The target, the molybdopterin synthase sulfur carrier subunit: MQQSIQIKIESFGAIEKLLPQNLSIVCPANILVKDVLDQIVTLHPECTQAMEKCACAIEDNVITRQSALNQPCTLVLLSPVAGG

The starting binder, a nanobody: QVQLVESGGALVQPGGSLRLSCAASGFISNILGMNWYRQAPGKEREWVAGISVGSGSTSYEDSVKGRFTISRDDARNTVYLQMNSLKPEDTAVYYCAALVEDPDDPNTYYTYWGQGTQVTVSS

Predicted complex (target, then binder):
């Protein structure tokens, strides 16, 4: 049995237009960043390609998609702005 | 509150097929997406496939693409995973997960998990 944590999603760059500004996912602790991203893509499939190019960060620190999330946090998605 | 019950796991020979079911019950009107995950002993839980309720879009992890098909029956509130051409590496407990919109806070989604169903691919 795992406790639940709330992960708020903030997005910047190309992906920002594809996601709601107030997106949150409540999930079990020890979830991987990649699993959270997979759930976002399930909700918003139009963001799939922009999501593949995002860097992920928490509290100004870049983290990997293999990082585990163990407490409530804000996950920041940083996508490049498309040049055309 | 959403409850998920997986079924259909079994022992199957390599090359065989199996269909998993995930039945949802409770307050299911706000389910917006369904995913299948799997976890083999000693390994991380990994995403396998997902389906969006709104668009009906499906997606798959690369190693199962072309072999597994996720589908949904709205009338029965059930999601299926059809698994063909099974390999020993597909051996795992398969979990269903539902993404449920909070009725009081749109854009907050809860993930509900089932208890899992065991799939064993062995000769």
């Amino acid at each position: 049995m795992q406790q639940s944590i709330q992960i708020k999603i903030e997005s910047f760059g190309a992906i920002e237009k594809l996601l709601p500004q107030n997106l949150s996912i409540v999930c079990p602790a020890n979830i991987l960043v990649k699993d959270v991203l997979d759930q976002i893509v399930t909700l918003h499939p139009e963001c799939t390609q922009a999501m593949e190019k995002c860097a992920c960060a928490i509290e100004d620190n870049v983290i990997t998609r293999q990082s585990a999330l163990n407490q409530p946090c804000t996950l920041v998605l940083l996508s490049p702005v498309a040049g055309g | 509150q959403v409850q998920l019950v997986e079924s259909g796991g079994a022992l199957v020979q390599p090359g065989g097929s199996l269909r998993l079911s995930c039945a949802a019950s409770g307050f299911i009107s706000n389910i917006l997406g369904m995913n299948w995950y799997r976890q083999a002993p000693g390994k991380e839980r990994e995403w396998v496939a997902g389906i969006s309720v709104g668009s009906g879009s499906t997606s798959y992890e690369d190693s199962v693409k072309g072999r597994f098909t996720i589908s949904r029956d709205d009338a029965r509130n059930t999601v299926y995973l059809q698994m063909n051409s099974l390999k020993p590496e597909d051996t795992a407990v398969y979990y269903c997960a539902a993404l449920v919109e909070d009725p009081d806070d749109p854009n907050t989604y809860y993930t509900y998990w089932g208890q899992g169903t065991q799939v064993t691919v062995s000769s």

The site combines a target strand, S24 to P28, with the loop before it and a helix face running from K34 to L43. The nanobody's CDR3 pairs with the strand backbone to backbone, while its framework, CDR1 and CDR3 side chains meet the helix. Numbering is sequential along each chain. Nothing here is measured; every structure and outcome is a computed prediction.

We begin with N107T in CDR3. The binder's N107 rests against target P20 and makes a main-chain hydrogen bond with target S24. With the starting design as the baseline, N107T lowers predicted affinity. The variant cannot be placed reliably on the target, so there are no new contacts to read. Perhaps a β-branched residue suits this part of the loop poorly. The starting design remains the current lead.

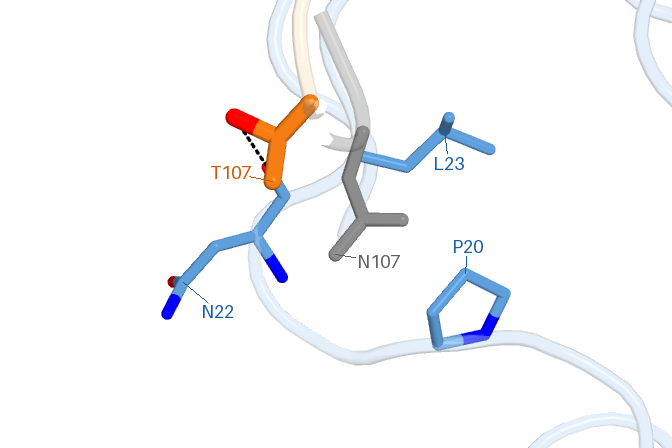
N107T, with the old side chain in gray, the new one in orange, and target P20, N22 and L23 in blue. Dashes in these pictures mark polar contacts in a single prediction; the text goes by what most predictions agree on, which may be fewer bonds.

Next is S59R in CDR2, where the serine has no consistent contact with the target. Given S59R, the binder is expected to bind far better. The arginine lies against target V41 and hydrogen bonds to T42, and binder R45, S52 and T111 gain hydrogen bonds to target K34, T42 and V26, respectively. Its length probably spans a gap to the helix that serine cannot. This variant becomes the current lead.

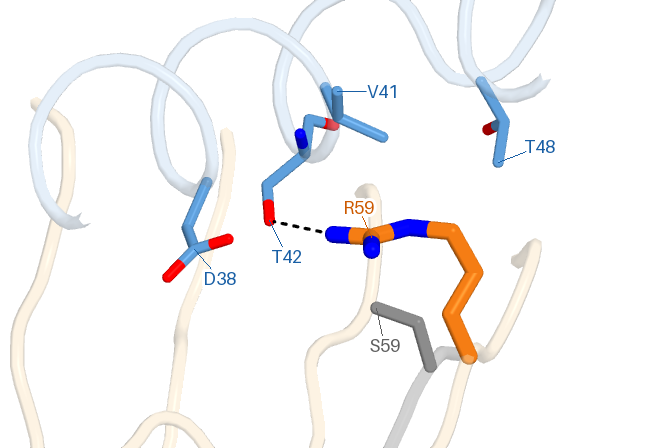
S59R beside target D38, V41, T42 and T48.

S52I replaces a CDR2 serine that hydrogen bonds to the backbone of target T42 and touches P45. In the prediction, this binder falls far short of the current lead. Isoleucine contacts target T42 and P45 but has no hydroxyl for the hydrogen bond, and its bulk may be awkward so near the helix. S52 stays.

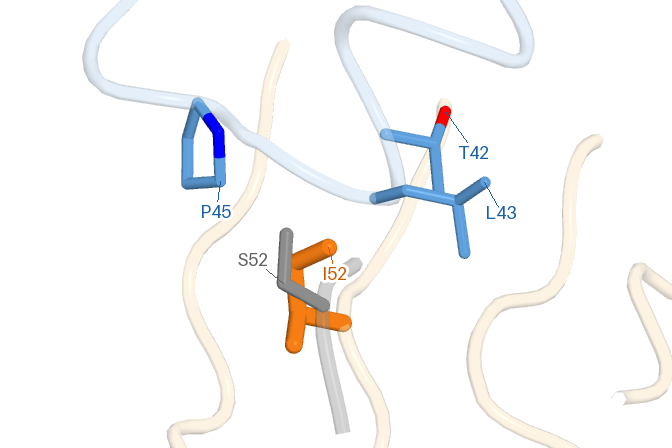
S52I beside target T42, L43 and P45.

N107Q returns to the binder asparagine that touches target P20 and pairs with S24. The computed call is no real difference. Glutamine keeps both interactions, as one might expect when the hydrogen bond belongs to the main chain and the side chain grows by only a methylene. The current lead keeps N107.

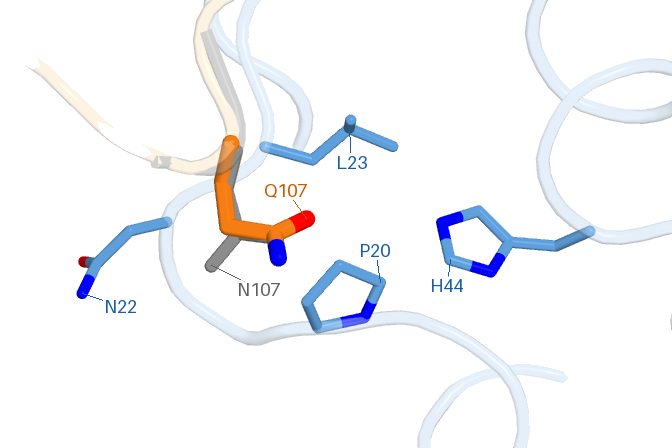
N107Q with target P20, N22, L23 and H44.

In CDR1, G33S adds a side chain where glycine only grazes target T42. Relative to the current lead, it raises predicted affinity. Serine settles against T42, and binder L32, Y37 and N107 pick up target L43, Q39 and N22, respectively. Some contacts go, including the hydrogen bond from binder S52 to target T42. A small side chain plausibly fills spare room against the helix. G33S is carried forward, making the current lead S59R+G33S.

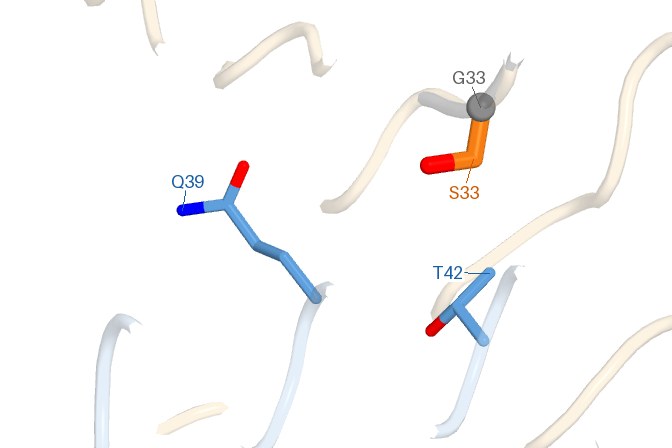
G33S beside target Q39 and T42.

S33Q then lengthens that same binder residue, now resting on target T42. With glutamine here, the binder is predicted to bind far worse. Q33 hydrogen bonds to both the backbone and side chain of T42, but binder N35 loses its hydrogen bond and packing there, and binder L32 leaves target L43. The longer side chain seems to make its bonds at its neighbours' expense, and S33 is retained.

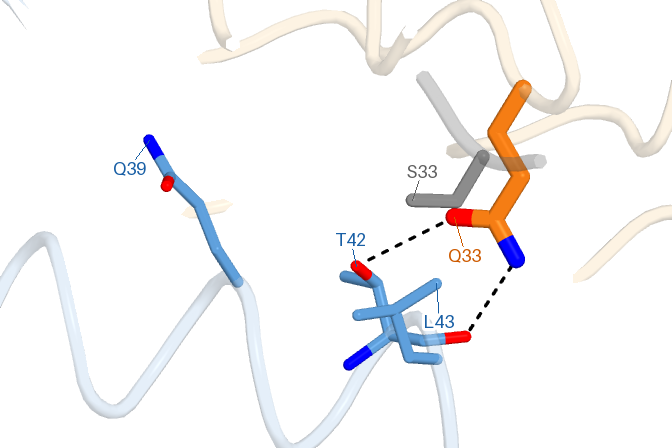
S33Q with target Q39, T42 and L43.

At the base of CDR3, A98L enlarges an alanine that only brushes target Q39. The modelled binder performs much like the current lead. Leucine is just as marginal to Q39, which suggests that the added bulk points away from the interface. The substitution is not kept.

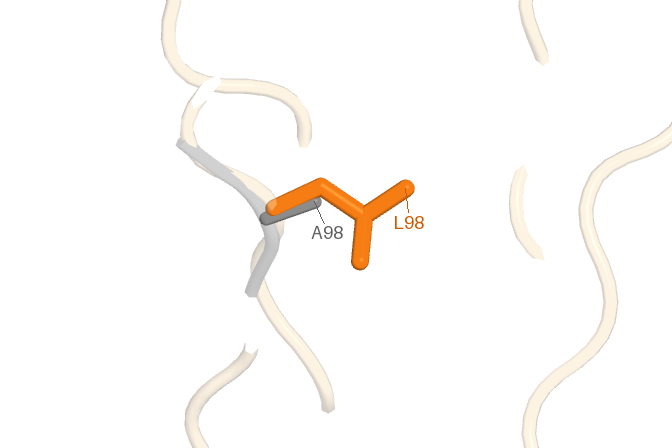
A98L, with no target residue near enough to be drawn.

A98H puts a polar ring in place of that same alanine at the fringe of target Q39. The prediction is essentially no change. Histidine hardly reaches Q39 either, and the other contacts are undisturbed, again suggesting that this side chain has little part in recognition. A98 remains.

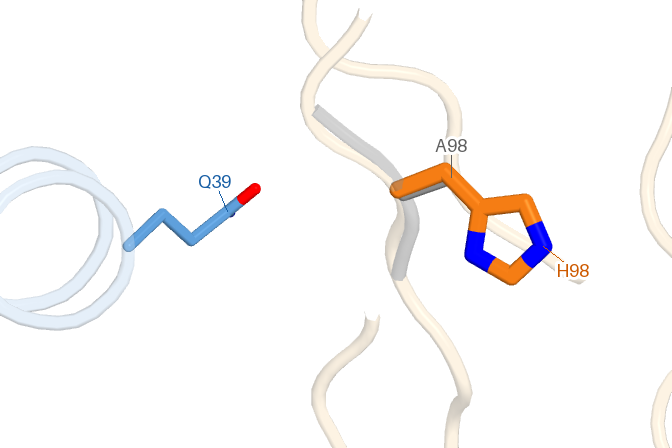
A98H near target Q39.

The next round is N107Y; in the current lead, the asparagine touches target N22 and pairs with S24. Against that baseline, predicted affinity stays about level. Tyrosine leans on target P20 instead of N22 and preserves the backbone bond, while binder T111 gains a hydrogen bond to target V26. Exchanging one loop contact for another appears to be an even trade, and N107 stays.

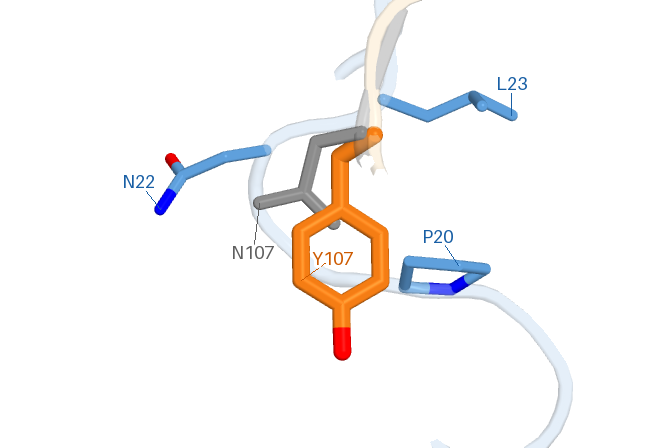
N107Y with target P20, N22 and L23.

Y109S removes a CDR3 ring that lies across target L23, I25 and L43, on a residue whose main chain pairs with target S24 and V26. Given this substitution, the binder is expected to bind far worse. No dependable model of the complex emerges. Serine presumably cannot cover the hydrophobic patch between strand and helix, and the current lead keeps its tyrosine.

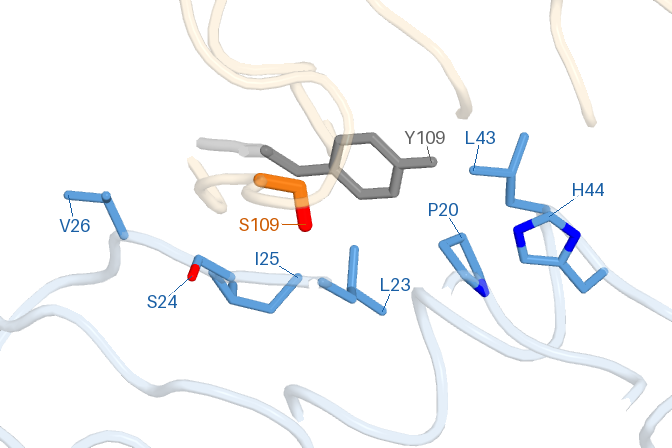
Y109S laid onto the earlier design's pose, with target P20, L23 to V26, L43 and H44.

L99Q makes a polar residue of the CDR3 leucine that sits against target Q39 and L43. As modelled, the binder underperforms the current lead by a wide margin. Glutamine still touches both and adds a hydrogen bond to Q39, but binder S33 and R59 lose packing against target T42, as does binder Y37 against Q39. The new bond probably fails to repay the cost of putting an amide beside L43. L99 stays.

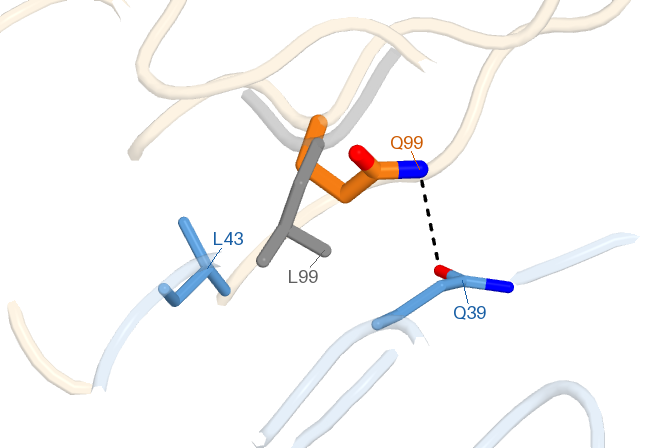
L99Q beside target Q39 and L43.

S52L revisits the CDR2 serine, which by now only skims target T42 and L43. The computed verdict is far worse. Leucine makes little contact with T42 itself, while binder S33 and N35 lose their packing on it and binder Y37 loses its hydrogen bond to target D35. As with isoleucine, bulk here may keep the helix from seating, so the serine is retained.

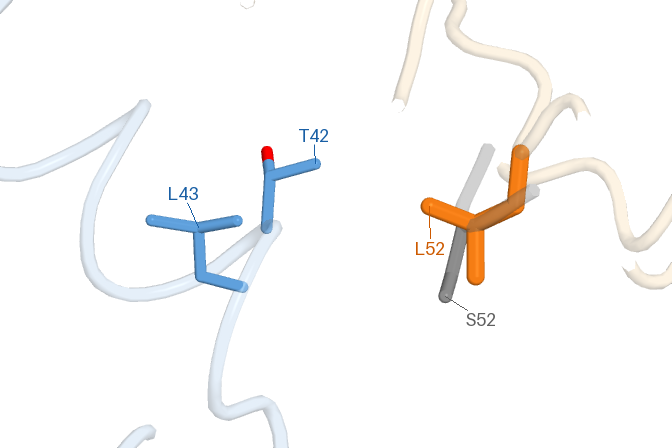
S52L beside target T42 and L43.

L99D puts a carboxylate where the binder's leucine meets target Q39 and L43. Compared with the current lead, it sharply lowers predicted affinity. Aspartate scarcely reaches either residue. Binder R59 gains a salt bridge to target D38, but binder R45 loses one to D35. Lost hydrophobic contact and the cost of desolvating a charge are likely causes, and the variant is dropped.

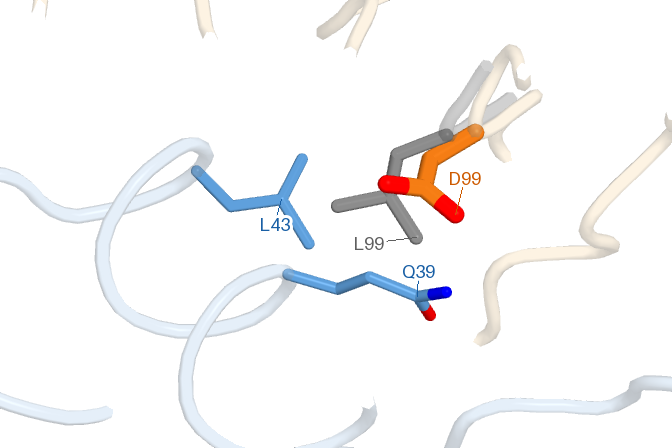
L99D beside target Q39 and L43.

L99Y offers an aromatic ring in place of the same leucine on target Q39 and L43. With it, the binder is predicted to bind much less well. Tyrosine keeps both contacts and adds target I25, so the contacts do not explain the result. The ring may simply fit with strain. The current lead is unchanged.

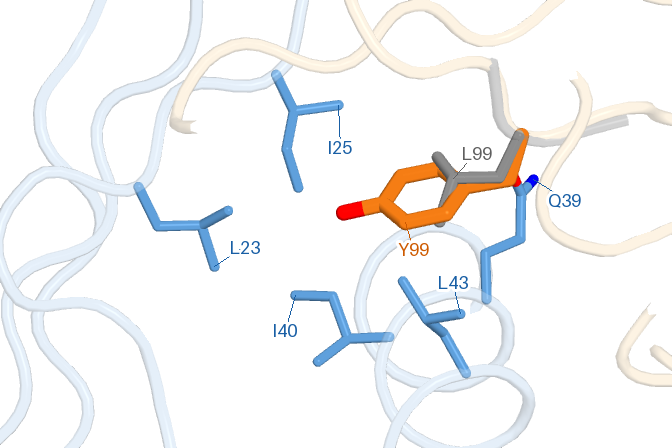
L99Y among target L23, I25, Q39, I40 and L43.

Y109F takes only the hydroxyl from the binder tyrosine that covers target L23, I25 and L43 and pairs with the strand. In the calculation, this binder trails the current lead by a long way, and its position on the target is uncertain. Together with Y109S, this suggests that a ring alone or a hydroxyl alone is insufficient, although no hydrogen-bond partner for the tyrosine hydroxyl is evident. Y109 stays.

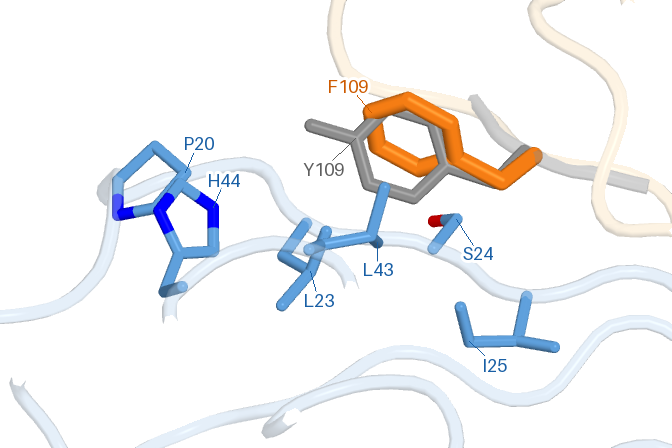
Y109F with target P20, L23, S24, I25, L43 and H44.

In CDR1, N35R replaces an asparagine that both touches and hydrogen bonds to target T42. The predicted call is far worse. There is no trustworthy bound arrangement to inspect, but a long, charged side chain probably finds no room where the short amide meets the helix. N35 is kept.

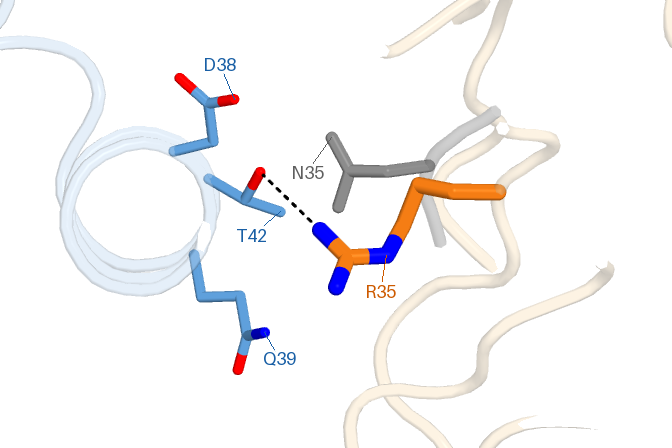
N35R with target D38, Q39 and T42.

G50S adds a side chain to a CDR2 glycine in glancing contact with target T42. Taking the current lead as the baseline, computed affinity drops steeply. The serine hydrogen bonds to T42, but binder N35 loses its own bond, and both N35 and S33 lose their packing there. Much as with S33Q, a new partner for T42 seems to displace the existing ones. G50 remains.

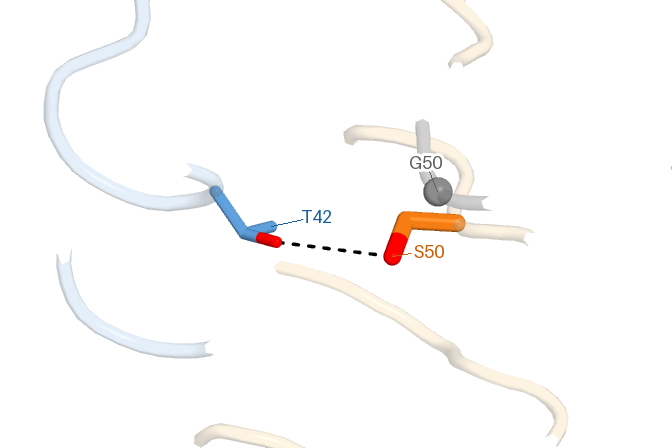
G50S beside target T42.

T111N alters a CDR3 threonine that pairs with the backbone of target V26 and rests on C27. Given T111N, the binder is expected to bind better. Asparagine keeps both interactions and adds a hydrogen bond to target Q39. Binder N35 also gains contact with Q39, while binder S33 and E44 lose their packing on target T42 and Q66, respectively. The amide probably helps by letting one residue hold strand and helix together. T111N is carried forward.

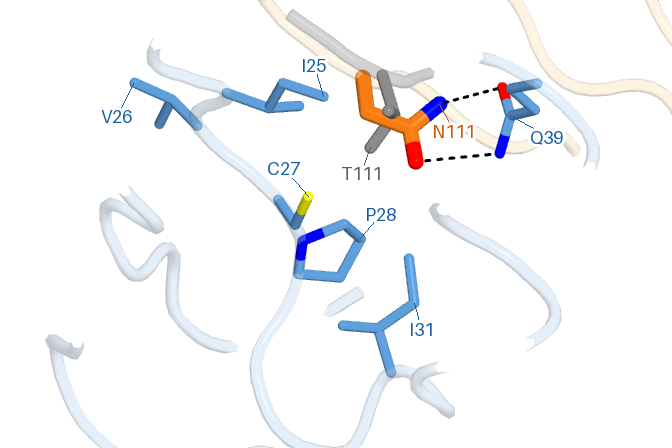
T111N with target I25, V26, C27, P28, I31 and Q39.

The best design of the series is S59R+G33S+T111N, predicted to bind far better than the start and modelled with a confident interface: QVQLVESGGALVQPGGSLRLSCAASGFISNILSMNWYRQAPGKEREWVAGISVGSGSTRYEDSVKGRFTISRDDARNTVYLQMNSLKPEDTAVYYCAALVEDPDDPNTYYNYWGQGTQVTVSS

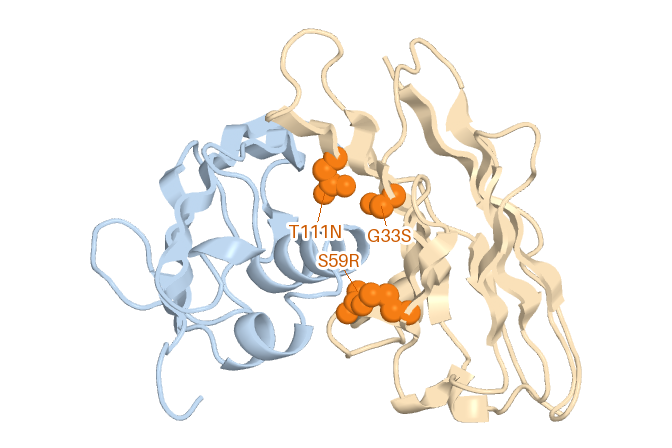
The whole final complex, with the target in pale blue, the binder in pale orange, and side chains that differ from the start as orange spheres.

Along the target's strand, the predictions favor a CDR3 that pairs with S24 and V26 through the main chain of binder residues 107, 109 and 111. Tyrosine is preferred at 109, over target L23, I25 and L43, and asparagine at 111, within reach of target Q39. Binder position 99 favors leucine over the polar, charged and aromatic alternatives tried. Position 107 accepts asparagine, glutamine or tyrosine but fares worse with threonine, and 98 is indifferent among alanine, leucine and histidine.

On the helix, binder Y37, R45, W47 and W113 supply framework contacts around target D35 and D38, though no round tests them. Around target T42, the predictions favor a long arginine reaching in from binder position 59 and small residues close by: serine at 33 and 52, asparagine at 35 and glycine at 50. They argue against anything larger at those four positions, and against new hydrogen bonds to T42 that cost the binder the one from N35.